The target was the inner membrane protein DUF1819.

Target sequence: MQNLEYSAGAVSKGFWFQEFKKYTEMIKIGKTEGEIRELQERENILMASSPSYGKRIISEISKRRKVLSKEIVKLFFDLDISNQKLINLLGIMITDRLFFEYIYEVYRENIILGTKDFEDSSTRIFFKNKSEQSKKVAGFTEQTKKRLGTAYKTYLKEANLLEEENGILIYHKPIMDLQLEAEMKKPSFYSYFKALTGVA

Starting nanobody (VHH), numbered sequentially along the chain: QVQLQESGGGLVQPGGSLRLSCAASGSIGRIVIMGWYRQAPGKQREPVAISFLTTPSGYAEPVKGRFTISRDNAQNKVYLQMNSLKPEDTAVYYCWLLGLGAPPGSWGQGTQVTVSS

This is the structural model for those sequences.
């Protein structure tokens, strides 16, 4: 985790929840990852707008699934939609160090403080501080940082951690299913559990 | 071996409706993915509507709000309800099914839909 390089990859990666769900369904019924790639390539089962976009979706979703435990994947279809979205978000957090740190340093801190309204200034401060800590992030253009901030906001909205009410974004704590919570409290996921819930 | 039989195609005026049906027989097992594809003259076959077991159905942009895919698991049938048909919908429509007991994906023979004033 700490050894991953910072990446601006989120600018080109959607939340892709429906695609993640379709992929997971095919895995659960016994299709291999190779078979799923072939079905997408030949039949466009995800209905991607282009072959290259479809390849990008499959590649990203495969990475998200591979970092999740067998136990979490088995739970997936027994959980409500909000918790299914949290599992997809977990896959993103594990595979994208900069986004994980955004959750930990911005989202988590505001949940702990009881902040009601999300402010874009929190994102600007995050990138300012991260640029002072990392030459990699300091090397991102201002346009790239703006696009990353937009992507992170979208991930939080899609995962129901931000909700728009009358043009204002409101922080929400996840209501985590007890079975998912138990799996996330295991050592390999505990830092992500802290990030999402604010516990110490 | 799996056999797919489409029906319900035909000639219809713009604004009209058709309901396509696809009956599956043989050792298909549990149908996991079902879809309707179409091929217009001179074009590649493209997906129109695709349904998974639990995930909401997907639709091609030109047909959203006009077409609805559905299934009857007891009879191993899948349907495409086509409303507000346009000349651009003219194509051969193919049923495609992926079942647990079937080889990788099975195609029907196709049924012609012609939308003409």
């Amino acid at each position: 985790m700490q050894n991953l390089e910072y990446s601006a990859g989120a600018v080109s990666k959607g939340f892709w929840f429906q695609e993640f769900k379709k992929y997971t369904e095919m895995i659960k019924i016994g299709k291999t990852e190779g078979e799923i790639r072939e079905l997408q390539e030949r039949e466009n089962i995800l209905m991607a707008s282009s072959p290259s976009y479809g390849k990008r979706i499959i590649s990203e979703i495969s990475k998200r699934r591979k970092v999740l435990s067998k136990e979490i994947v088995k739970l997936f279809f027994d959980l409500d939609i909000s918790n299914q979205k949290l599992i997809n978000l977990l896959g993103i957090m594990i595979t994208d160090r900069l986004f994980f740190e955004y959750i930990y340093e911005v989202y988590r801190e505001n949940i702990i403080l009881g902040t009601k309204d999300f402010e874009d200034s929190s994102t600007r401060i995050f990138f300012k501080n991260k640029s002072e800590q990392s030459k990699k992030v300091a090397g991102f253009t201002e346009q790239t940082k703006k696009r990353l901030g937009t992507a992170y906001k979208t991930y939080l909205k899609e995962a129901n951690l931000l909700e728009e009410e009358n043009g204002i974004l409101i922080y929400h704590k996840p209501i985590m299913d007890l079975q998912l919570e138990a799996e996330m409290k295991k050592p390999s996921f505990y830092s992500y559990f802290k990030a999402l819930t604010g516990v110490a | 071996q799996v056999q797919l039989q489409e029906s319900g195609g035909g000639l219809v005026q713009p604004g009209g409706s058709l309901r396509l049906s696809c009956a599956a027989s043989g050792s298909i097992g549990r149908i996991v993915i079902m879809g309707w594809y179409r091929q217009a003259p001179g074009k590649q076959r493209e997906p129109v509507a695709i349904s998974f077991l639990t995930t909401p159905s997907g639709y091609a942009e030109p047909v959203k709000g006009r077409f609805t895919i559905s299934r009857d698991n007891a009879q191993n049938k899948v349907y495409l309800q086509m409303n507000s048909l346009k000349p651009e919908d003219t194509a051969v429509y193919y049923c495609w099914l992926l079942g647990l007991g079937a080889p990788p994906g099975s195609w029907g023979q196709g049924t012609q839909v012609t939308v003409s004033s």

Nothing was measured in the laboratory; all structures and all changes in binding are a model's predictions.

## Design 1: P56H

The edit P56H, in the nanobody's CDR2, reduced predicted binding. Pro56 had only grazed Gln18 and Lys22 on a target helix, and histidine kept just the faint touch with Lys22. So small a change hardly explains the result, though proline's rigidity may have helped shape the loop. The starting sequence remained the template.

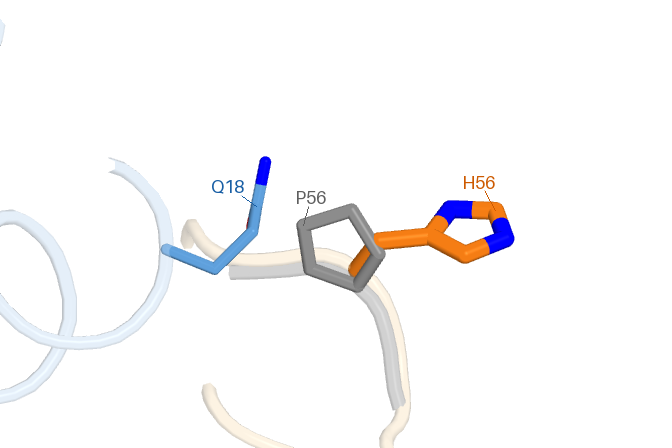
P56H beside the target's Gln18, with the old side chain in gray, the new one in orange and target residues in blue. Throughout, dashed lines are the polar contacts of just the one model drawn; some don't hold up in repeat predictions, and the text doesn't count them.

## Design 2: F52W

With F52W, also in CDR2, computed binding went up. Phe52 had rested against the target's Lys22, Glu25, Met26 and Ile45. Tryptophan gave up Glu25 but reached Leu46, and its larger ring probably covered this mostly nonpolar patch more fully. Nearby, the binder's Arg30 met target Ile29 and the Thr54 backbone bonded to target Lys21, while Leu53 and Thr55 lost hydrogen bonds to target Glu25. This design became the template.

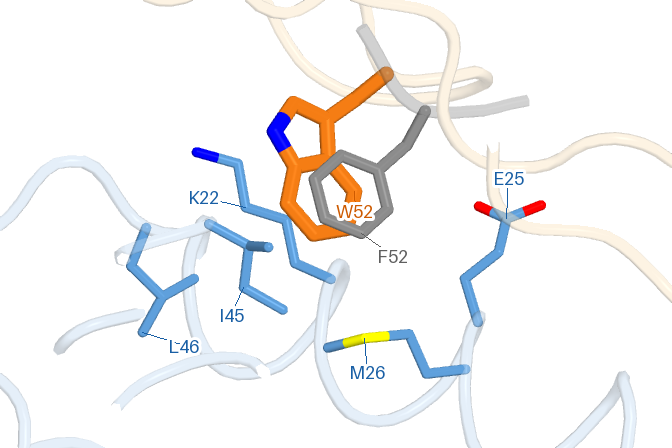
F52W among the target's Lys22, Glu25, Met26, Ile45 and Leu46.

## Design 3: R30Q+L98V

Predicted binding was essentially unchanged by R30Q+L98V. In CDR1, Arg30 had formed a salt bridge with the target's Glu25 and leaned on Ile29, whereas glutamine merely brushed Ile29. In CDR3, Leu98 had spanned the target's Met26, Ile29, Lys31 and Leu39, and the shorter valine reached only Leu39. The binder's Trp96 gained contact with target Glu43, but the contacts do not readily explain why the losses cost so little. Neither edit was kept.

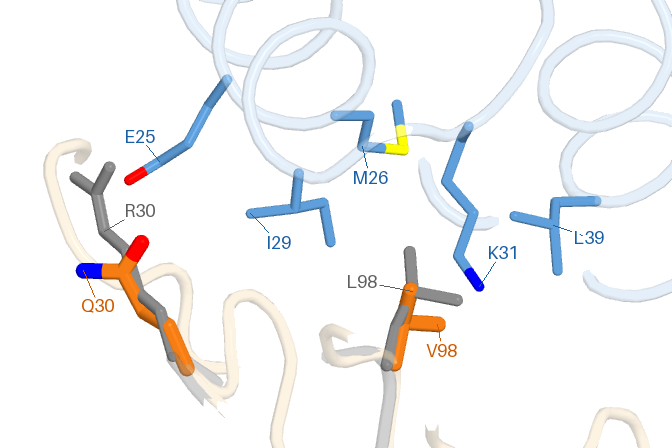
R30Q+L98V with the target's Glu25, Met26, Ile29, Lys31 and Leu39.

## Design 4: T54P+L98M

The pair T54P+L98M was predicted to destabilize the complex severely. Thr54 in CDR2 had hydrogen-bonded to the target's Glu25, bonded to Lys21 through its backbone and touched Phe77. Proline, which has neither a hydroxyl nor a backbone NH, was left skimming Glu25. Met98 retained only target Lys31 from leucine's broad footprint. The lost hydrogen bonds are a plausible cause, but either edit could have contributed, and the template stayed as it was.

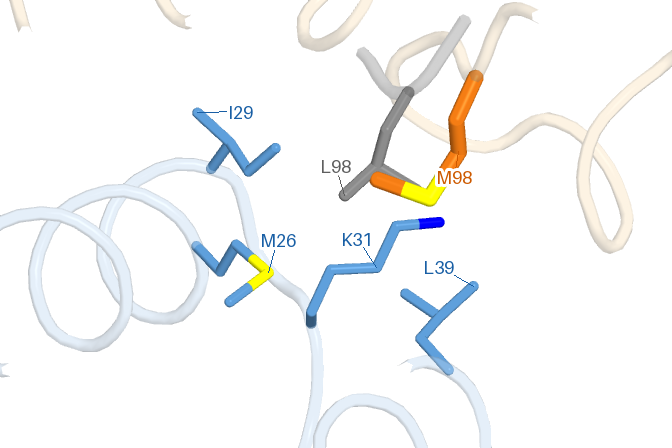
The L98M edit near the target's Met26, Ile29, Lys31 and Leu39.

## Design 5: L100F+A102V

Making L100F+A102V in CDR3 left computed binding about where it was. Phe100 kept leucine's contact with the target's Ile29 and added Gly30. Val102 made the same backbone hydrogen bond to target Lys31 as alanine had, a bond that needs no particular side chain. Elsewhere the binder gained backbone bonds from Leu53 and Gly99 but lost packing from Arg30, Val32 and Trp96, so the changes may have cancelled out. The edits were dropped.

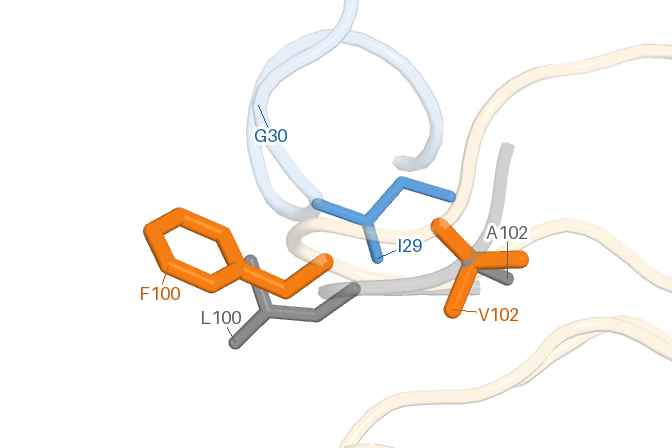
L100F+A102V with the target's Ile29 and Gly30.

## Design 6: W52D+L98M

W52D+L98M was predicted to diminish binding sharply. The model could not place this nanobody on the target with confidence, so no new contacts could be read. Aspartate put a small, charged group where tryptophan had covered the target's Met26, Ile45 and Leu46, which would be expected to suit that patch poorly. However, L98M had also been part of design 4 and may share the blame. The template was retained.

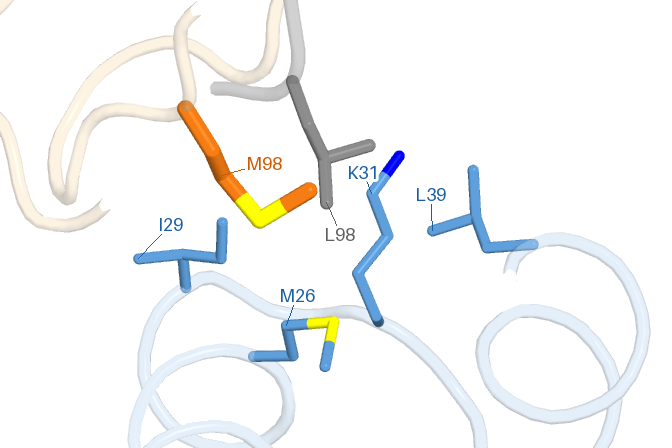
The L98M edit with the target's Met26, Ile29, Lys31 and Leu39.

## Design 7: W52Y+L100I

After W52Y+L100I, predicted binding held roughly steady. Tyr52 stayed against the target's Lys22 and exchanged tryptophan's packing with Met26, Ile45 and Leu46 for a hydrogen bond to the Ile45 backbone. That bond may have made up for the smaller ring here. Ile100 lay against target Ile29 as leucine had, although the binder's Leu98 lost contact with that residue. The template kept Trp52 and Leu100.

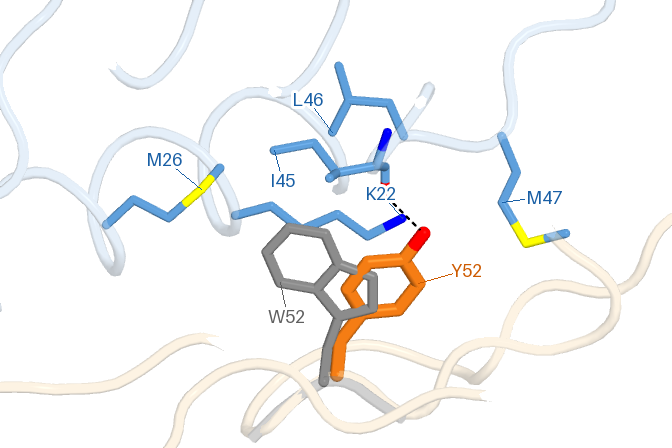
The W52Y edit among the target's Lys22, Met26, Ile45, Leu46 and Met47.

## Design 8: T54M+T55H

Computed binding fell steeply with the CDR2 edits T54M+T55H. Met54 lay along the target's Glu25, Lys28 and Phe77 and made a backbone bond to Glu25, but threonine's side-chain bond to Glu25 and backbone bond to Lys21 were gone. His55 remained against target Lys21 and Lys22 and hydrogen-bonded to Gln18.

Meanwhile the binder's Arg30, Trp52 and Leu98 lost contact with target Ile29, Leu46 and Met26, respectively. The bulkier pair may have nudged the nanobody out of position, and it was not carried forward.

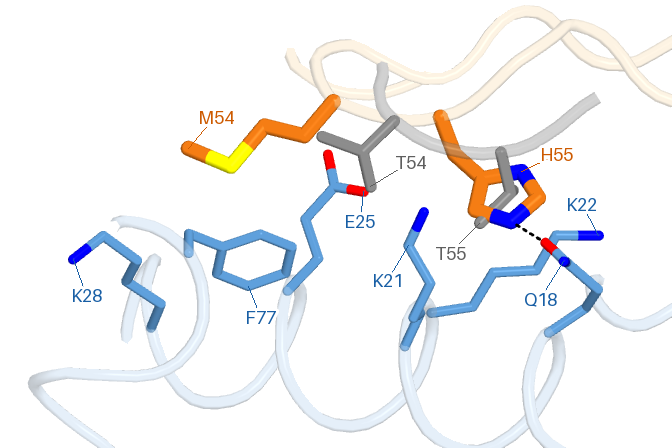
T54M+T55H with the target's Gln18, Lys21, Lys22, Glu25, Lys28 and Phe77.

## Design 9: T55A+A102G

The combination T55A+A102G improved predicted binding. Ala55 gave up threonine's contact with the target's Gln18, stayed against Lys21 and Lys22, and gained a backbone hydrogen bond to Glu25. Gly102 lost alanine's backbone bond to target Lys31. In CDR1, Ile31 and Ile33 took over from Arg30 and Val32 against target Ile29, while the binder's Trp52 gained contact with target Glu25.

Smaller side chains may have let the loops settle more closely, though neither edit was tried alone. Both entered the template.

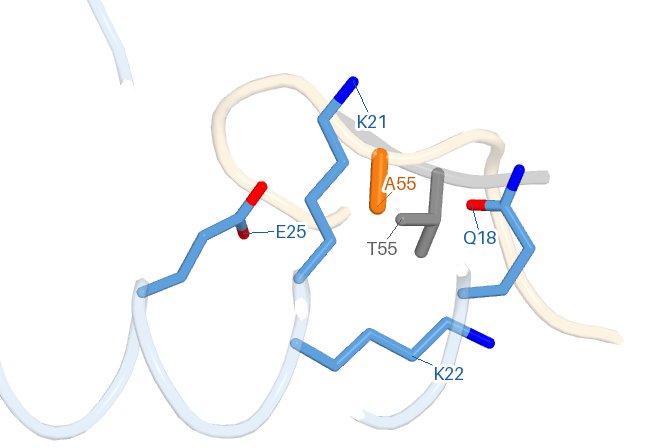
The T55A edit beside the target's Gln18, Lys21, Lys22 and Glu25.

## Design 10: W52F+L100S

Predicted binding was greatly reduced by W52F+L100S. Phe52 held on to the target's Lys22 and Glu25 but lost Met26, Ile45 and Leu46, and unlike tyrosine it had no hydroxyl to offer the target backbone. Position 100 made only glancing contact before and after. The binder's Ile31 and Ile33 also left target Ile29. Since design 2 had favored tryptophan over phenylalanine in isolation, W52F was probably at least part of the cause. The template stood.

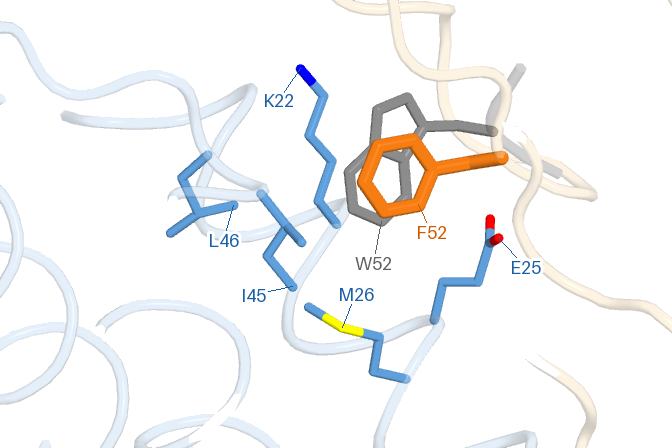
The W52F edit among the target's Lys22, Glu25, Met26, Ile45 and Leu46.

## Design 11: W52Y+P104A

W52Y+P104A was predicted to destabilize the complex. Tyr52 again bonded to the backbone of the target's Ile45 and touched Lys22, giving up tryptophan's wider coverage. In CDR3, Pro104 had sat against target Leu39, whereas alanine only grazed Leu39 and Arg42. Tyrosine had been tolerated in design 7, which casts suspicion on the loss of proline, but the template had changed since then. Both edits were set aside.

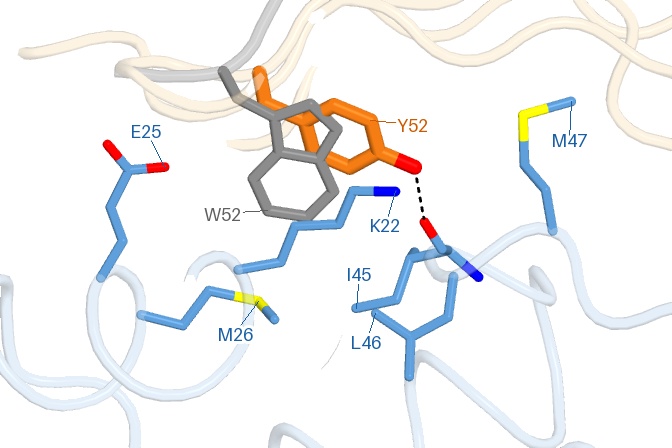
The W52Y edit with the target's Lys22, Glu25, Met26, Ile45, Leu46 and Met47.

## Design 12: I50M+G99A

With I50M+G99A, computed binding went down by a wide margin. Ile50 in CDR2 had contacted both Ile45 and Met47 in a target loop, and methionine kept only Met47. Gly99 in CDR3 had made a backbone hydrogen bond to target Lys31, which alanine lost. Isoleucine's branched shape may fit that loop better, and glycine may allow a backbone geometry that alanine resists, but the two effects could not be separated. The template was unaltered.

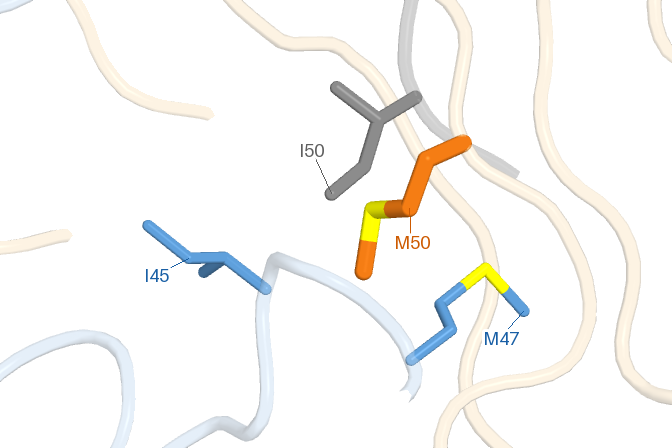
The I50M edit against the target's Ile45 and Met47.

## Design 13: I50W

The single edit I50W strongly reduced predicted binding. Tryptophan kept isoleucine's contacts with the target's Ile45 and Met47, added Glu43, and hydrogen-bonded to the backbone at Glu43 and Asn44. However, the binder's framework Tyr37 lost its own bond to the Glu43 backbone, and Ile31 and Ile33 moved off target Ile29. The large ring seems to have won local contacts by disturbing the wider fit, so Ile50 stayed in the template.

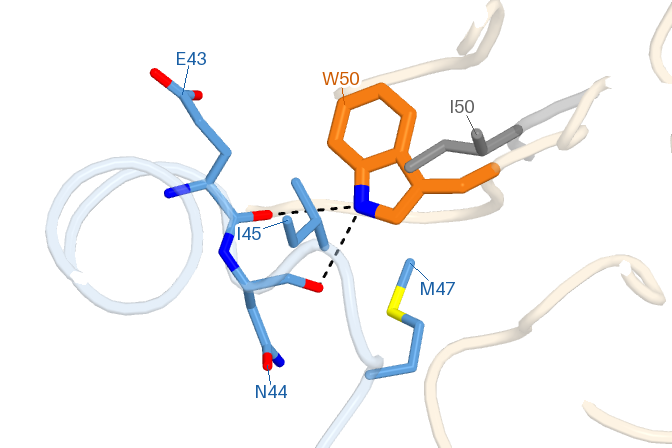
I50W with the target's Glu43, Asn44, Ile45 and Met47.

## Design 14: G58S+L100K

G58S+L100K was predicted to boost binding. Gly58 in CDR2 had scarcely reached the target's Met47, whereas serine rested against it and hydrogen-bonded to Lys22. Lys100, like leucine in this template, only brushed target Ile29. The binder's Trp96 also gained a hydrogen bond to target Glu43, while Trp52 lost contact with target Glu25.

Serine's new interactions are the most visible explanation, although lysine's charge might also have helped near the target's glutamates. The template took on both edits.

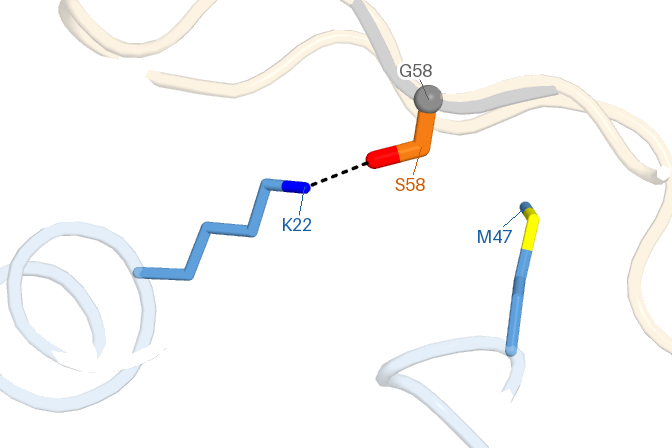
The G58S edit beside the target's Lys22 and Met47.

## Design 15: G102N+G105Y

The CDR3 edits G102N+G105Y made no appreciable difference to computed binding. Asn102 was as marginal against the target's Lys31 as glycine had been. Tyr105 turned faint touches with target Leu39 and Glu43 into real packing and hydrogen-bonded to Glu43, but the binder's Trp96 lost its bond to that glutamate. One donor apparently replaced another, and the template kept both glycines.

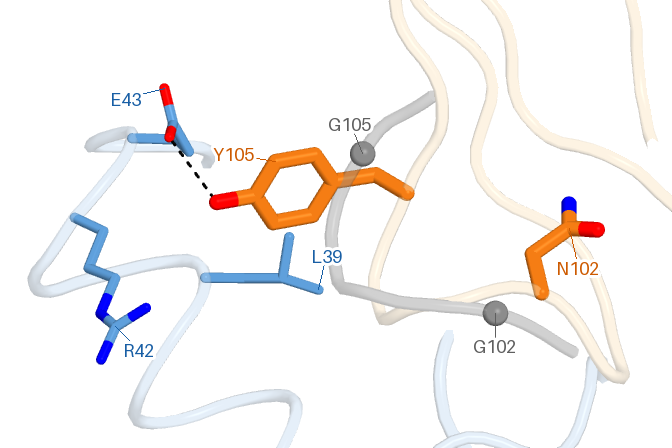
G102N+G105Y with the target's Leu39, Arg42 and Glu43.

## Design 16: I50W+S58G

Predicted binding dropped heavily with I50W+S58G. Trp50 again bonded to the target backbone at Glu43 and Asn44, while the binder's Tyr37 lost its bond to Glu43 and Ile31 and Ile33 left target Ile29. Gly58 forfeited serine's hydrogen bond to target Lys22 and most of its contact with Met47. The repeat of design 13's pattern suggests that Trp50 was a major cause. Neither edit was adopted.

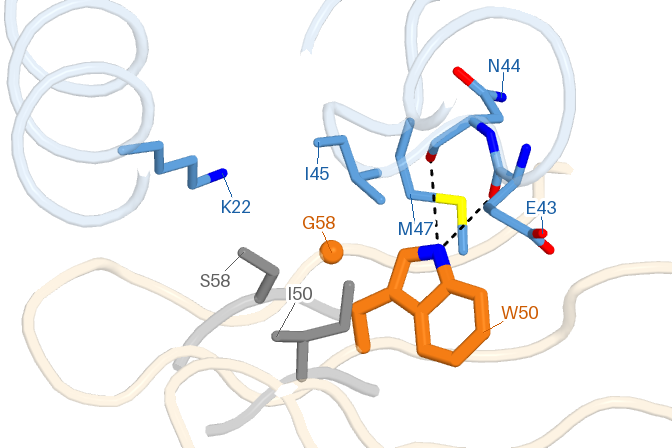
I50W+S58G with the target's Lys22, Glu43, Asn44, Ile45 and Met47.

## The resulting nanobody

Design 14 was the best overall. It carried F52W+T55A+G58S+L100K+A102G, and its predicted binding was greatly improved over the start, with a confidently modelled interface.

Final sequence: QVQLQESGGGLVQPGGSLRLSCAASGSIGRIVIMGWYRQAPGKQREPVAISWLTAPSSYAEPVKGRFTISRDNAQNKVYLQMNSLKPEDTAVYYCWLLGKGGPPGSWGQGTQVTVSS

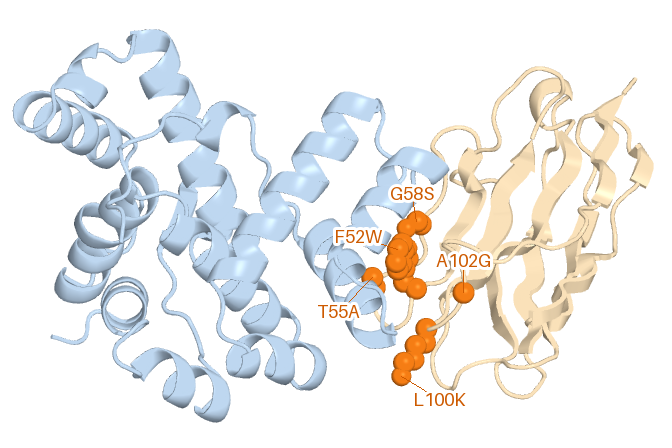
The whole final complex, with the target in pale blue, the binder in pale orange and side chains that differ from the start as orange spheres.

The predictions favored a binder anchored through CDR2. Position 52 did best with tryptophan over the target's Lys22, Met26 and Ile45, with tyrosine tolerated in one setting. Position 50 favored isoleucine against target Ile45 and Met47, and position 56 favored proline over histidine. The best design also used small residues along the charged face of the target helix: Thr54 and the Ala55 backbone bonded to Glu25, and Ser58 to Lys22.

Around this core, the binder's Ile31, Ile33 and Leu98 covered target Ile29, the Gly99 backbone held target Lys31, Pro104 met target Leu39, and Tyr37 and Trp96 hydrogen-bonded to target Glu43. Binder positions 100 and 102 appeared more permissive.

The predictions argued most directly against tryptophan at position 50. From paired edits, they also cautioned against methionine at 50 or 98, aspartate at 52, replacing Thr54, bulk at 55, and alanine at 99 or 104. Overall, they favored side chains that added contact while preserving the surrounding fit.